# Reshaping an antibody against a molybdopterin synthase sulfur carrier

The starting design is an antibody Fv set against the strands and loops of its target, the molybdopterin synthase sulfur carrier subunit from Bacillales. All structures and effects on binding described here come from calculation, not experiment.

Target sequence: MQVNVLFFASMADRTGTSRWASTLPSSATIEDVKQMVIETFPHSAELLSICHVAVNQEYVKGNPVLQPLDEIAFFPPVSGG

Starting design: VH: QVQLVQSGAEVKKPGSSVKVSCKASGGSISNFGVSWVRQAPGQGLEWMGWIMSAPDMTNYAQKFQGRVIITADESSNTAYMELNSLKSEDTAVYYCAKDLNAGPGGRFKIFYGAFDIWGQGTMVTVSS VL: DIVLTQTPLSLPVSLGDQASISCRSSQSVKPLFGQIFLHWYLQKPGQSPKLLIYKVSNRASGVPDRFSGSGSGTDFTLKISRVEAEDLGVYFCSQYNDYMVVTFGAGTKLELK

Co-folded model of the target and the binder:
């Protein structure tokens, strides 16, 4: 299944992009997405660990299972730049 | 029917600080983001920063980074903006404004940067 | 930072005229969640700003249908199909971006000839 990832503020700086499309197994979770982000953008790992996560414009907690074409956004908790 | 009521006008000397309050009624400040926007006399609007208390997030305009502190106190339903090291060019009306994106239990909604409710403004005058 | 340039700075009109105000961004306003976060406000003398249009083309609550917004990329437009006296004042565009930053245009004053 395909999901779309948005990187806000300093996450965009650390990954070199504000948008990234990823293909995941069915029943993949937020932690699976984080793992792929770390593998693809190793410099983002520390900042990613303290990000807030939104799925389809709502902040989420825990490790929810994703649906096809979900939009996942990572927001650093401190002002970007 | 959220309303935002701000503290009164202030006259300050250069080098001092000001802290403007923004009290919400008709809704909890934990349900929406609050921005601070200023307007110097005869000038346009200048965004300073925003706060969201659920999740706990802030962001500041680069121009004000290190001089501005935006906070919220849920128990008094009040947001605050503190601007330090005041200069004469900081003379302006300071507004607080509610982000449009709020809903029932609204604490998990993203910020839109569209401000549907504004406080009445607080004139801050910085003069020697 | 994204700079928003509004034209004209002053727009003299007669009541009943159509009016068109331009907001041009220094770089493309990137979609977030498939939406462009560009907004319009009216500020009347002595008042706080009032939201008119959000996300390019959505009218805020209580805003008459004579107001419309459009645009994409770097070019955005607010139109008033028939200007009324209550529409006079200063119009601002604003944007919200992937750095969680808001910027405003310098304003366009809609005033009587």
């Amino acid at each position: 299944m395909q999901v779309n990832v948005l990187f806000f503020a300093s996450m965009a700086d650390r990954t070199g992009t504000s948008r990234w499309a990823s293909t995941l197994p069915s029943s993949a979770t937020i932690e699976d997405v984080k793992q792929m982000v770390i593998e693809t953008f190793p410099h983002s790992a520390e900042l990613l660990s303290i990000c807030h996560v939104a799925v389809n414009q709502e902040y989420v907690k825990g490790n929810p299972v994703l649906q096809p074409l979900d939009e996942i956004a990572f927001f650093p908790p401190v002002s970007g730049g | 029917q959220v309303q935002l009521v701000q503290s009164g006008a202030e006259v300050k000397k250069p080098g001092s600080s000001v802290k403007v309050s923004c009290k919400a009624s008709g809704g909890s400040i934990s349900n929406f983001g609050v921005s601070w926007v200023r307007q110097a006399p005869g000038q346009g609007l200048e965004w300073m920063g925003w706060i969201m208390s659920a999740p706990d997030m802030t962001n500041y305009a680069q121009k004000f980074q290190g001089r501005v502190i935006i906070t919220a106190d849920e128990s008094s339903n009040t947001a605050y903006m503190e601007l330090n090291s005041l200069k004469s060019e900081d003379t302006a009306v300071y507004y607080c404004a509610k982000d449009l994106n709020a809903g029932p239990g609204g604490r998990f909604k993203i910020f839109y940067g569209a401000f549907d409710i504004w406080g009445q403004g607080t004139m801050v005058t910085v003069s020697s | 930072d994204i700079v928003l340039t509004q034209t004209p700075l002053s727009l003299p009109v007669s009541l009943g005229d159509q009016a068109s105000i331009s907001c041009r961004s220094s770089q493309s306003v990137k979609p977030l969640f498939g939406q462009i976060f560009l907004h319009w406000y009216l500020q009347k003398p002595g008042q706080s700003p009032k939201l008119l249009i959000y996300k390019v083309s959505n009218r805020a609550s209580g805003v008459p249908d004579r107001f419309s917004g459009s645009g994409s990329g770097t070019d955005f437009t607010l139109k008033i199909s028939r200007v009324e006296a209550e529409d006079l004042g200063v119009y601002f565009c604003s944007q919200y971006n992937d750095y969680m930053v808001v910027t405003f245009g310098a304003g366009t004053k809609l005033e009587l000839k």

Residues are numbered sequentially along each chain. Heavy-chain CDR-H2 covers target His52, Tyr59 and Phe75 and reaches the tail at Ser79, while CDR-H3 forms backbone hydrogen bonds with target Gln57 and Tyr59. Light-chain CDR-L1 and CDR-L3 lie over target Leu6, Phe8 and Ala9 and their surroundings.

Each candidate is built from the running best and compared with it. Replacements carry forward only when a candidate takes its place.

## Light-chain Gly34 to Tyr, Asn97 to Ser and Tyr99 to Gly

What follows from changing CDR-L1 and CDR-L3 together? Predicted binding is reduced. Glycine cannot reproduce the hydrogen bond from light-chain Tyr99 to target Asp13, while the other old residues only grazed target Glu71 and Phe8. No reliable pose emerges, so the cause is uncertain.

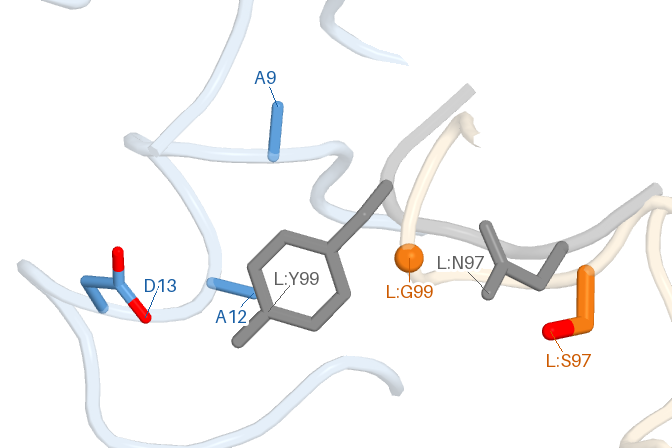
Light-chain Tyr99 to Gly and Asn97 to Ser are overlaid on the earlier pose near target Ala9 and Asp13, with old side chains gray, new ones orange and target residues blue. Each close-up shows one of several predicted models, with close polar atoms joined by dashes; some don't hold up in repeat predictions, and the text doesn't count them.

## Heavy-chain Phe108 to Tyr

Does a hydroxyl on this CDR-H3 ring matter? Predicted binding is essentially unchanged. Tyrosine keeps the packing and backbone bond with target Tyr59, and also touches and hydrogen-bonds to target Lys61. That bond may merely replace one to water.

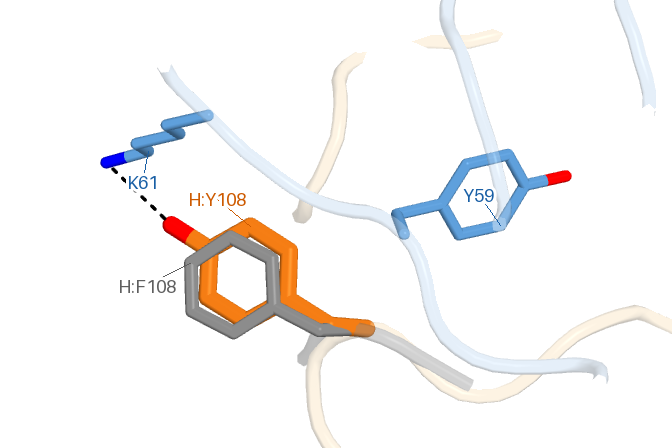
Heavy-chain Phe108 to Tyr is shown beside target Tyr59 and Lys61.

## Light-chain Gln35 to Arg, Asn97 to Ile and Met100 to Pro

How do these loop replacements fare? They are computed to be strongly unfavorable. Light-chain Met100 rested against target Phe75, and the other old residues brushed target Gln57 and Phe8. Proline might distort CDR-L3, but the new pose is too uncertain to tell.

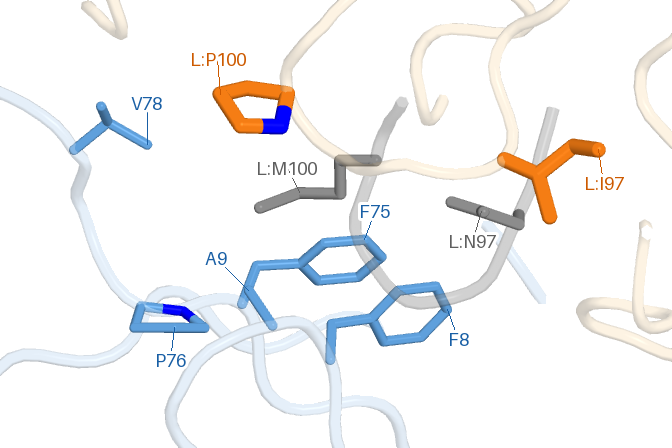
Light-chain Met100 to Pro and Asn97 to Ile appear near target Phe8, Ala9 and Phe75.

## Heavy-chain Asp56 to Tyr, light-chain Phe33 to Leu and Tyr99 to Ile

What happens when both chains change? Predicted affinity decreases sharply, and the complex cannot be modelled reliably. Light-chain Phe33 had spanned target Leu6, Gln57, Glu71 and Ala73, and light-chain Tyr99 had bonded to target Asp13. Heavy-chain Asp56 only skimmed target His52 and Pro77. Their separate effects are unresolved.

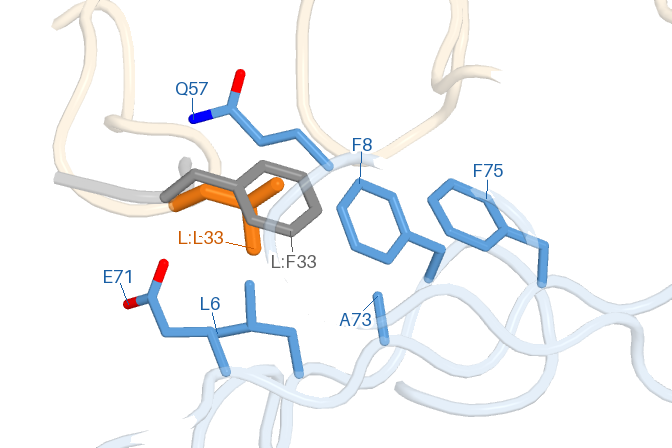
Light-chain Phe33 to Leu is shown among target Leu6, Gln57, Glu71 and Ala73.

## Heavy-chain Pro55 to Ile and Tyr112 to Asp

How does the interface respond to this pair? It is predicted to be tolerated, without a gain. The pose shifts, and the isoleucine keeps target Tyr59 while trading His52 for Lys61. The aspartate loses a faint contact with target Gln57. Light-chain Phe33 gains target Phe75 as light-chain Asp98 loses its bond to target Ser18, so the changes may cancel.

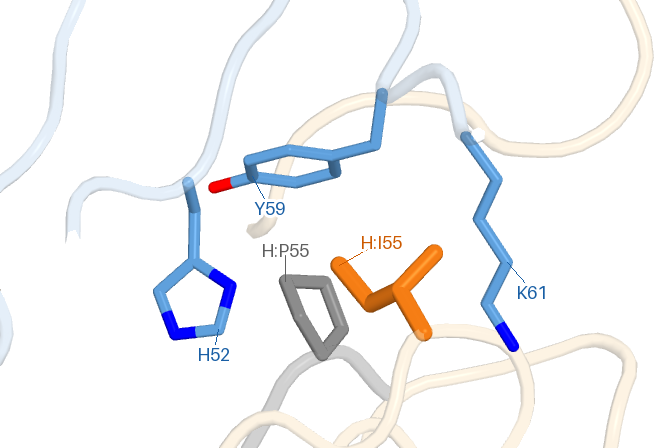
Heavy-chain Pro55 to Ile appears with target His52, Tyr59 and Lys61.

## Heavy-chain Thr58 to Arg and Asn59 to Tyr

What do larger side chains do in CDR-H2? Predicted binding is improved, making this the running best. The arginine keeps a backbone bond to target Ser79 and adds one to Pro77. The asparagine's bond to target Gly80 goes, but tyrosine lies against target Ala9, Pro76, Val78 and Ser79 and bonds to the backbone of Pro76 and Val78. Heavy-chain Tyr60 also gains a bond to target Ser79. A ring with a polar tip plausibly suits this mix of small nonpolar side chains and exposed backbone.

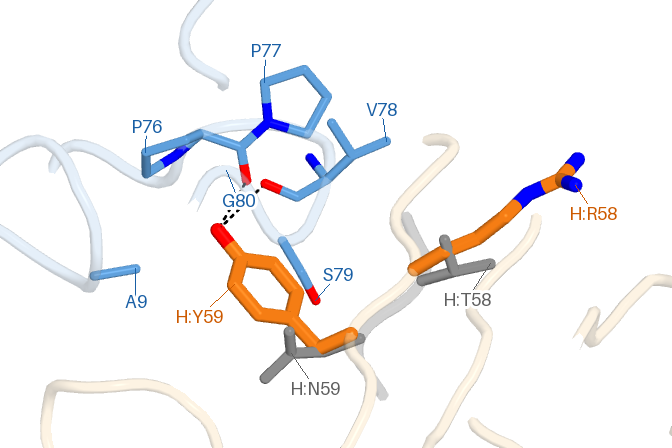
Heavy-chain Asn59 to Tyr and Thr58 to Arg are shown with target Ala9 and Pro76 through Gly80.

## Light-chain Tyr99 to Ile

How does this CDR-L3 replacement behave alone? It is disfavored by the calculation. Tyrosine contacted target Ala9 and Asp13 and hydrogen-bonded to the latter, whereas isoleucine has no hydroxyl and scarcely reaches Ala9. Those losses probably matter in this setting.

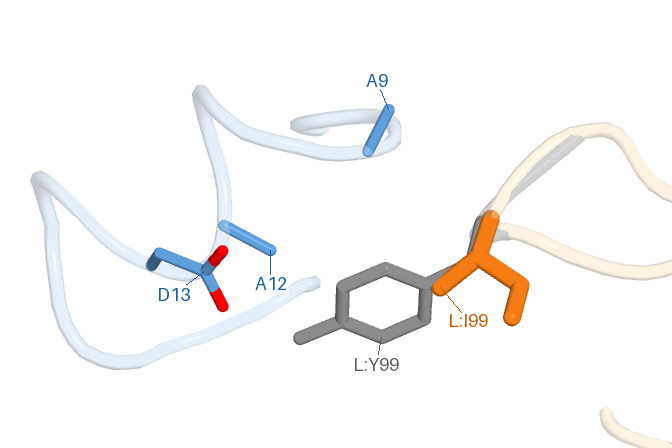
Light-chain Tyr99 to Ile appears beside target Ala9, Ala12 and Asp13.

## Light-chain Lys30 to Val, Leu32 to Val and Phe33 to Leu

What comes of smaller side chains in CDR-L1? They are predicted to be very damaging. Light-chain Val30 loses a marginal contact with target Ser18, while Val32 still meets target Phe8. Light-chain Leu33 keeps target Leu6 and Gln57, adding a backbone bond to the latter, but loses Glu71 and Ala73. Reduced coverage may be responsible, and a new salt bridge from heavy-chain Arg107 to target Glu58 does not compensate.

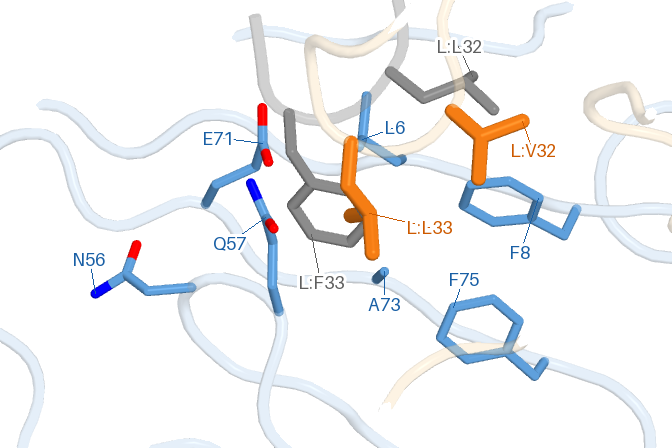
Light-chain Phe33 to Leu and Leu32 to Val are shown with target Leu6, Phe8, Gln57 and Ala73.

## Heavy-chain Ala102 to Gly

Does removing a methyl group from CDR-H3 register? Predicted affinity increases, and the candidate becomes the running best. Neither residue consistently touches the target, so contacts do not explain the gain. Glycine may let the loop settle more comfortably.

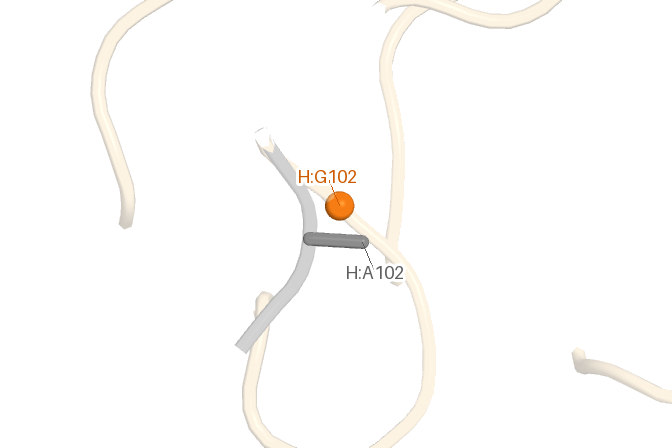
Heavy-chain Ala102 to Gly is shown with no target residue near enough to draw.

## Heavy-chain Pro55 to Val and Arg58 to Tyr, light-chain Asp98 to Ala

What is the effect of altering CDR-H2 and CDR-L3 together? Predicted binding is greatly reduced. The valine still meets target Tyr59 and bonds through its backbone to His52. The new tyrosine touches target Val78 but loses the backbone bonds to Pro77 and Ser79, and its neighbors also lose contacts with that tail. The alanine retains target Phe8 and Ala9 but drops Ser18. A loosened hold on the tail is a plausible cause.

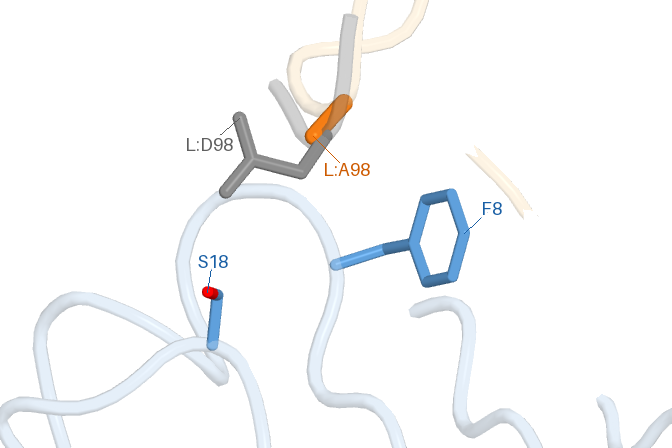
Light-chain Asp98 to Ala appears beside target Phe8 and Ser18.

## Heavy-chain Tyr59 to Asn

What if the original asparagine returns? The reversal is computed to be unfavorable. Asparagine retains only target Val78, and the backbone bonds from heavy-chain Arg58 and Tyr60 to the tail disappear. This isolates the tyrosine's contribution and suggests that it also holds its neighbors in register.

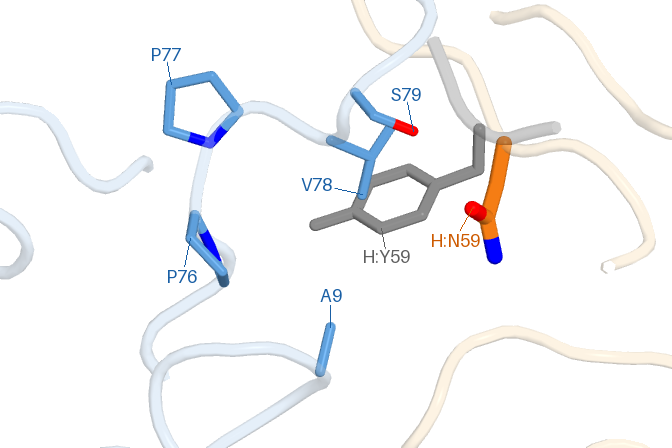
Heavy-chain Tyr59 to Asn is shown with target Ala9 and Pro76 through Ser79.

## Light-chain Leu32 to Met

Does a more flexible side chain matter here? Predicted affinity stays about level. Both nonpolar residues rest against target Phe8, which seems to accept either shape. Light-chain Asp98 loses its bond to target Ser18 without evident cost.

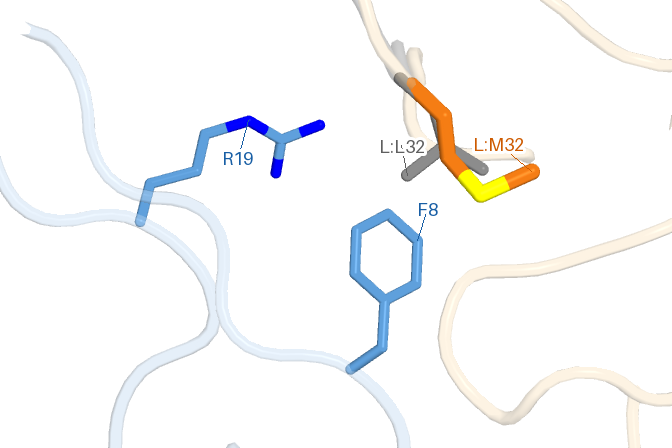
Light-chain Leu32 to Met appears near target Phe8 and Arg19.

## Heavy-chain Phe108 to Tyr, light-chain Phe33 to Leu and Met100 to Ile

How do these three combine? The calculation strongly disfavors them. The tyrosine again bonds to target Lys61. Light-chain Phe33 by now also reaches target Phe8 and Phe75, and leucine loses both, along with Ala73. The isoleucine keeps target Phe8 and Phe75 but loses Ala9. Since the tyrosine was neutral earlier, suspicion falls on the light-chain pair.

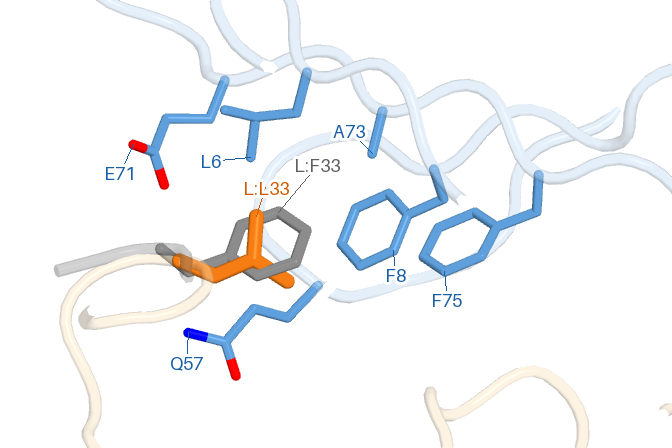
Light-chain Phe33 to Leu is shown among target Leu6, Phe8, Ala73 and Phe75.

## Heavy-chain Met52 to Leu and light-chain Leu32 to Met

What does exchanging these nonpolar residues do? Predicted binding is roughly unchanged. The leucine only grazes target Tyr59, as its predecessor did, and the new methionine preserves contact with target Phe8. Similar chemistry seems to give similar packing.

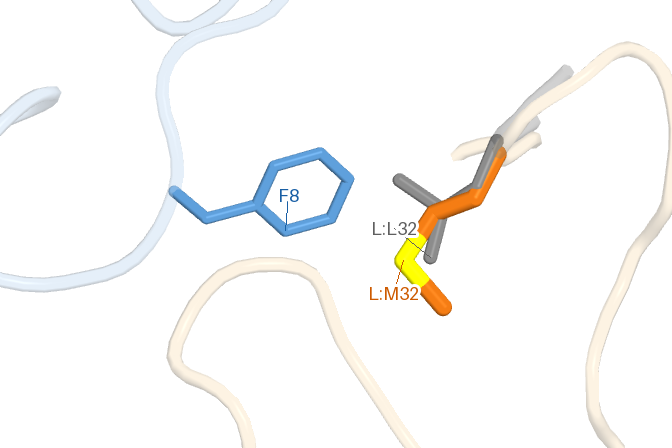
Light-chain Leu32 to Met appears beside target Phe8.

## Light-chain Asp98 to Tyr

What happens when a ring replaces this CDR-L3 charge? The replacement is predicted to be tolerated, with no clear benefit. Tyrosine keeps contact with target Phe8 and Ser18 and the backbone bond to Ala9. The hydrogen bond to target Ser18 goes, again appearing dispensable.

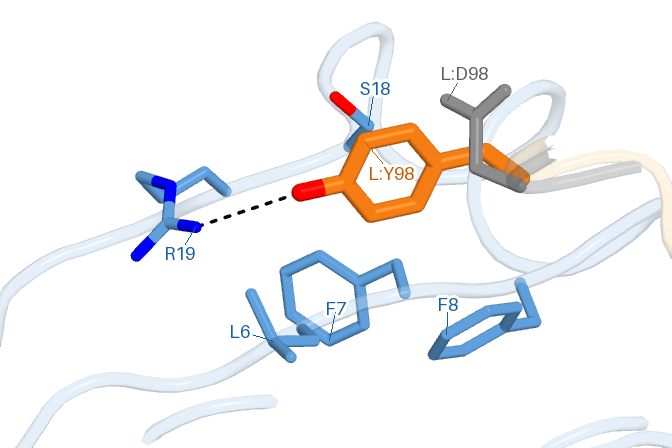
Light-chain Asp98 to Tyr is shown with target Phe8, Ser18 and Arg19.

## Heavy-chain Arg58 to Trp and Tyr59 to Gln, light-chain Phe33 to His

How does this rearrangement of rings and polar groups fare? Predicted affinity decreases steeply. Both heavy-chain replacements merely skim the target's tail, losing the hydrogen bonds there. The histidine bonds to target Glu71 but gives up Ala73 and Phe75, perhaps being too polar for that patch. Either region could account for the drop.

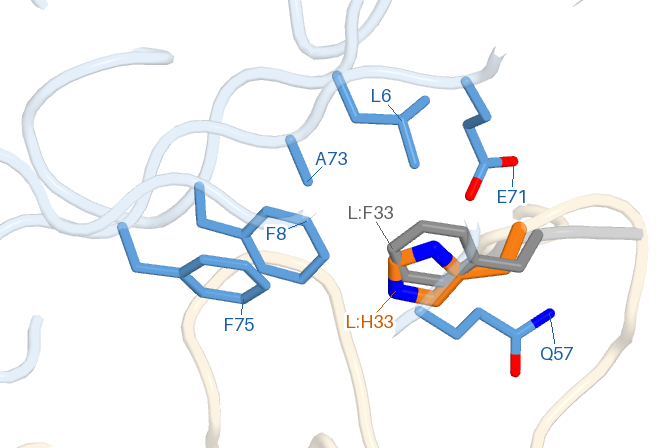
Light-chain Phe33 to His appears among target Phe8, Glu71, Ala73 and Phe75.

## Light-chain Leu32 to Met, Tyr99 to Ile and Val102 to Ile

What do these aliphatic replacements do together? They are predicted to be advantageous and become the running best. The methionine keeps target Phe8. Light-chain Ile99 rests against target Ala9 but gives up Ala12 and Asp13, and position 102 stays clear of the target. The contacts do not explain the gain. Alone, the methionine was neutral and Ile99 unfavorable in an earlier design, so context evidently matters and no single replacement earns the credit.

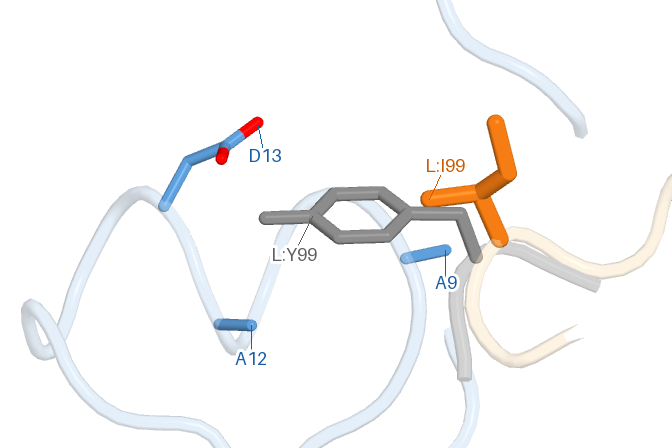
Light-chain Tyr99 to Ile is shown beside target Ala9, Ala12 and Asp13.

## The final design

That last candidate is the overall best, with a confidently modelled interface and predicted binding far better than at the start. It carries heavy-chain Thr58 to Arg, Asn59 to Tyr and Ala102 to Gly, plus light-chain Leu32 to Met, Tyr99 to Ile and Val102 to Ile.

Final design: VH: QVQLVQSGAEVKKPGSSVKVSCKASGGSISNFGVSWVRQAPGQGLEWMGWIMSAPDMRYYAQKFQGRVIITADESSNTAYMELNSLKSEDTAVYYCAKDLNGGPGGRFKIFYGAFDIWGQGTMVTVSS VL: DIVLTQTPLSLPVSLGDQASISCRSSQSVKPMFGQIFLHWYLQKPGQSPKLLIYKVSNRASGVPDRFSGSGSGTDFTLKISRVEAEDLGVYFCSQYNDIMVITFGAGTKLELK

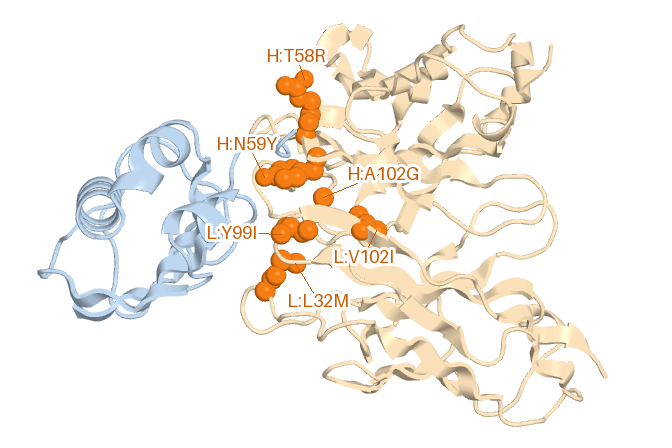
The final complex has the target in pale blue, the binder in pale orange and side chains that differ from the start as orange spheres.

## What this target wants from a binder

The predictions favor a hold on the target's tail from Pro76 to Ser79, using tyrosine at heavy-chain 59 and backbone bonds from its neighbors, including Arg58. They also favor glycine at heavy-chain 102, away from the interface. Target Tyr59 accepts either phenylalanine or tyrosine at heavy-chain 108, with heavy-chain Pro55, Met57 and Ile110 adding nonpolar cover.

Over target Leu6, Phe8, Ala73 and Phe75, the predictions favor nonpolar packing from light-chain Phe33 and Met100, with leucine or methionine at position 32. Light-chain 98 keeps its backbone bond to target Ala9 with varied side chains, while the preference at 99 depends on context.

The calculations argue against asparagine at heavy-chain 59. Every candidate replacing heavy-chain Arg58 or light-chain Phe33 or Met100 also fared far worse, though always with other replacements present. An added hydrogen bond does not by itself ensure better predicted binding.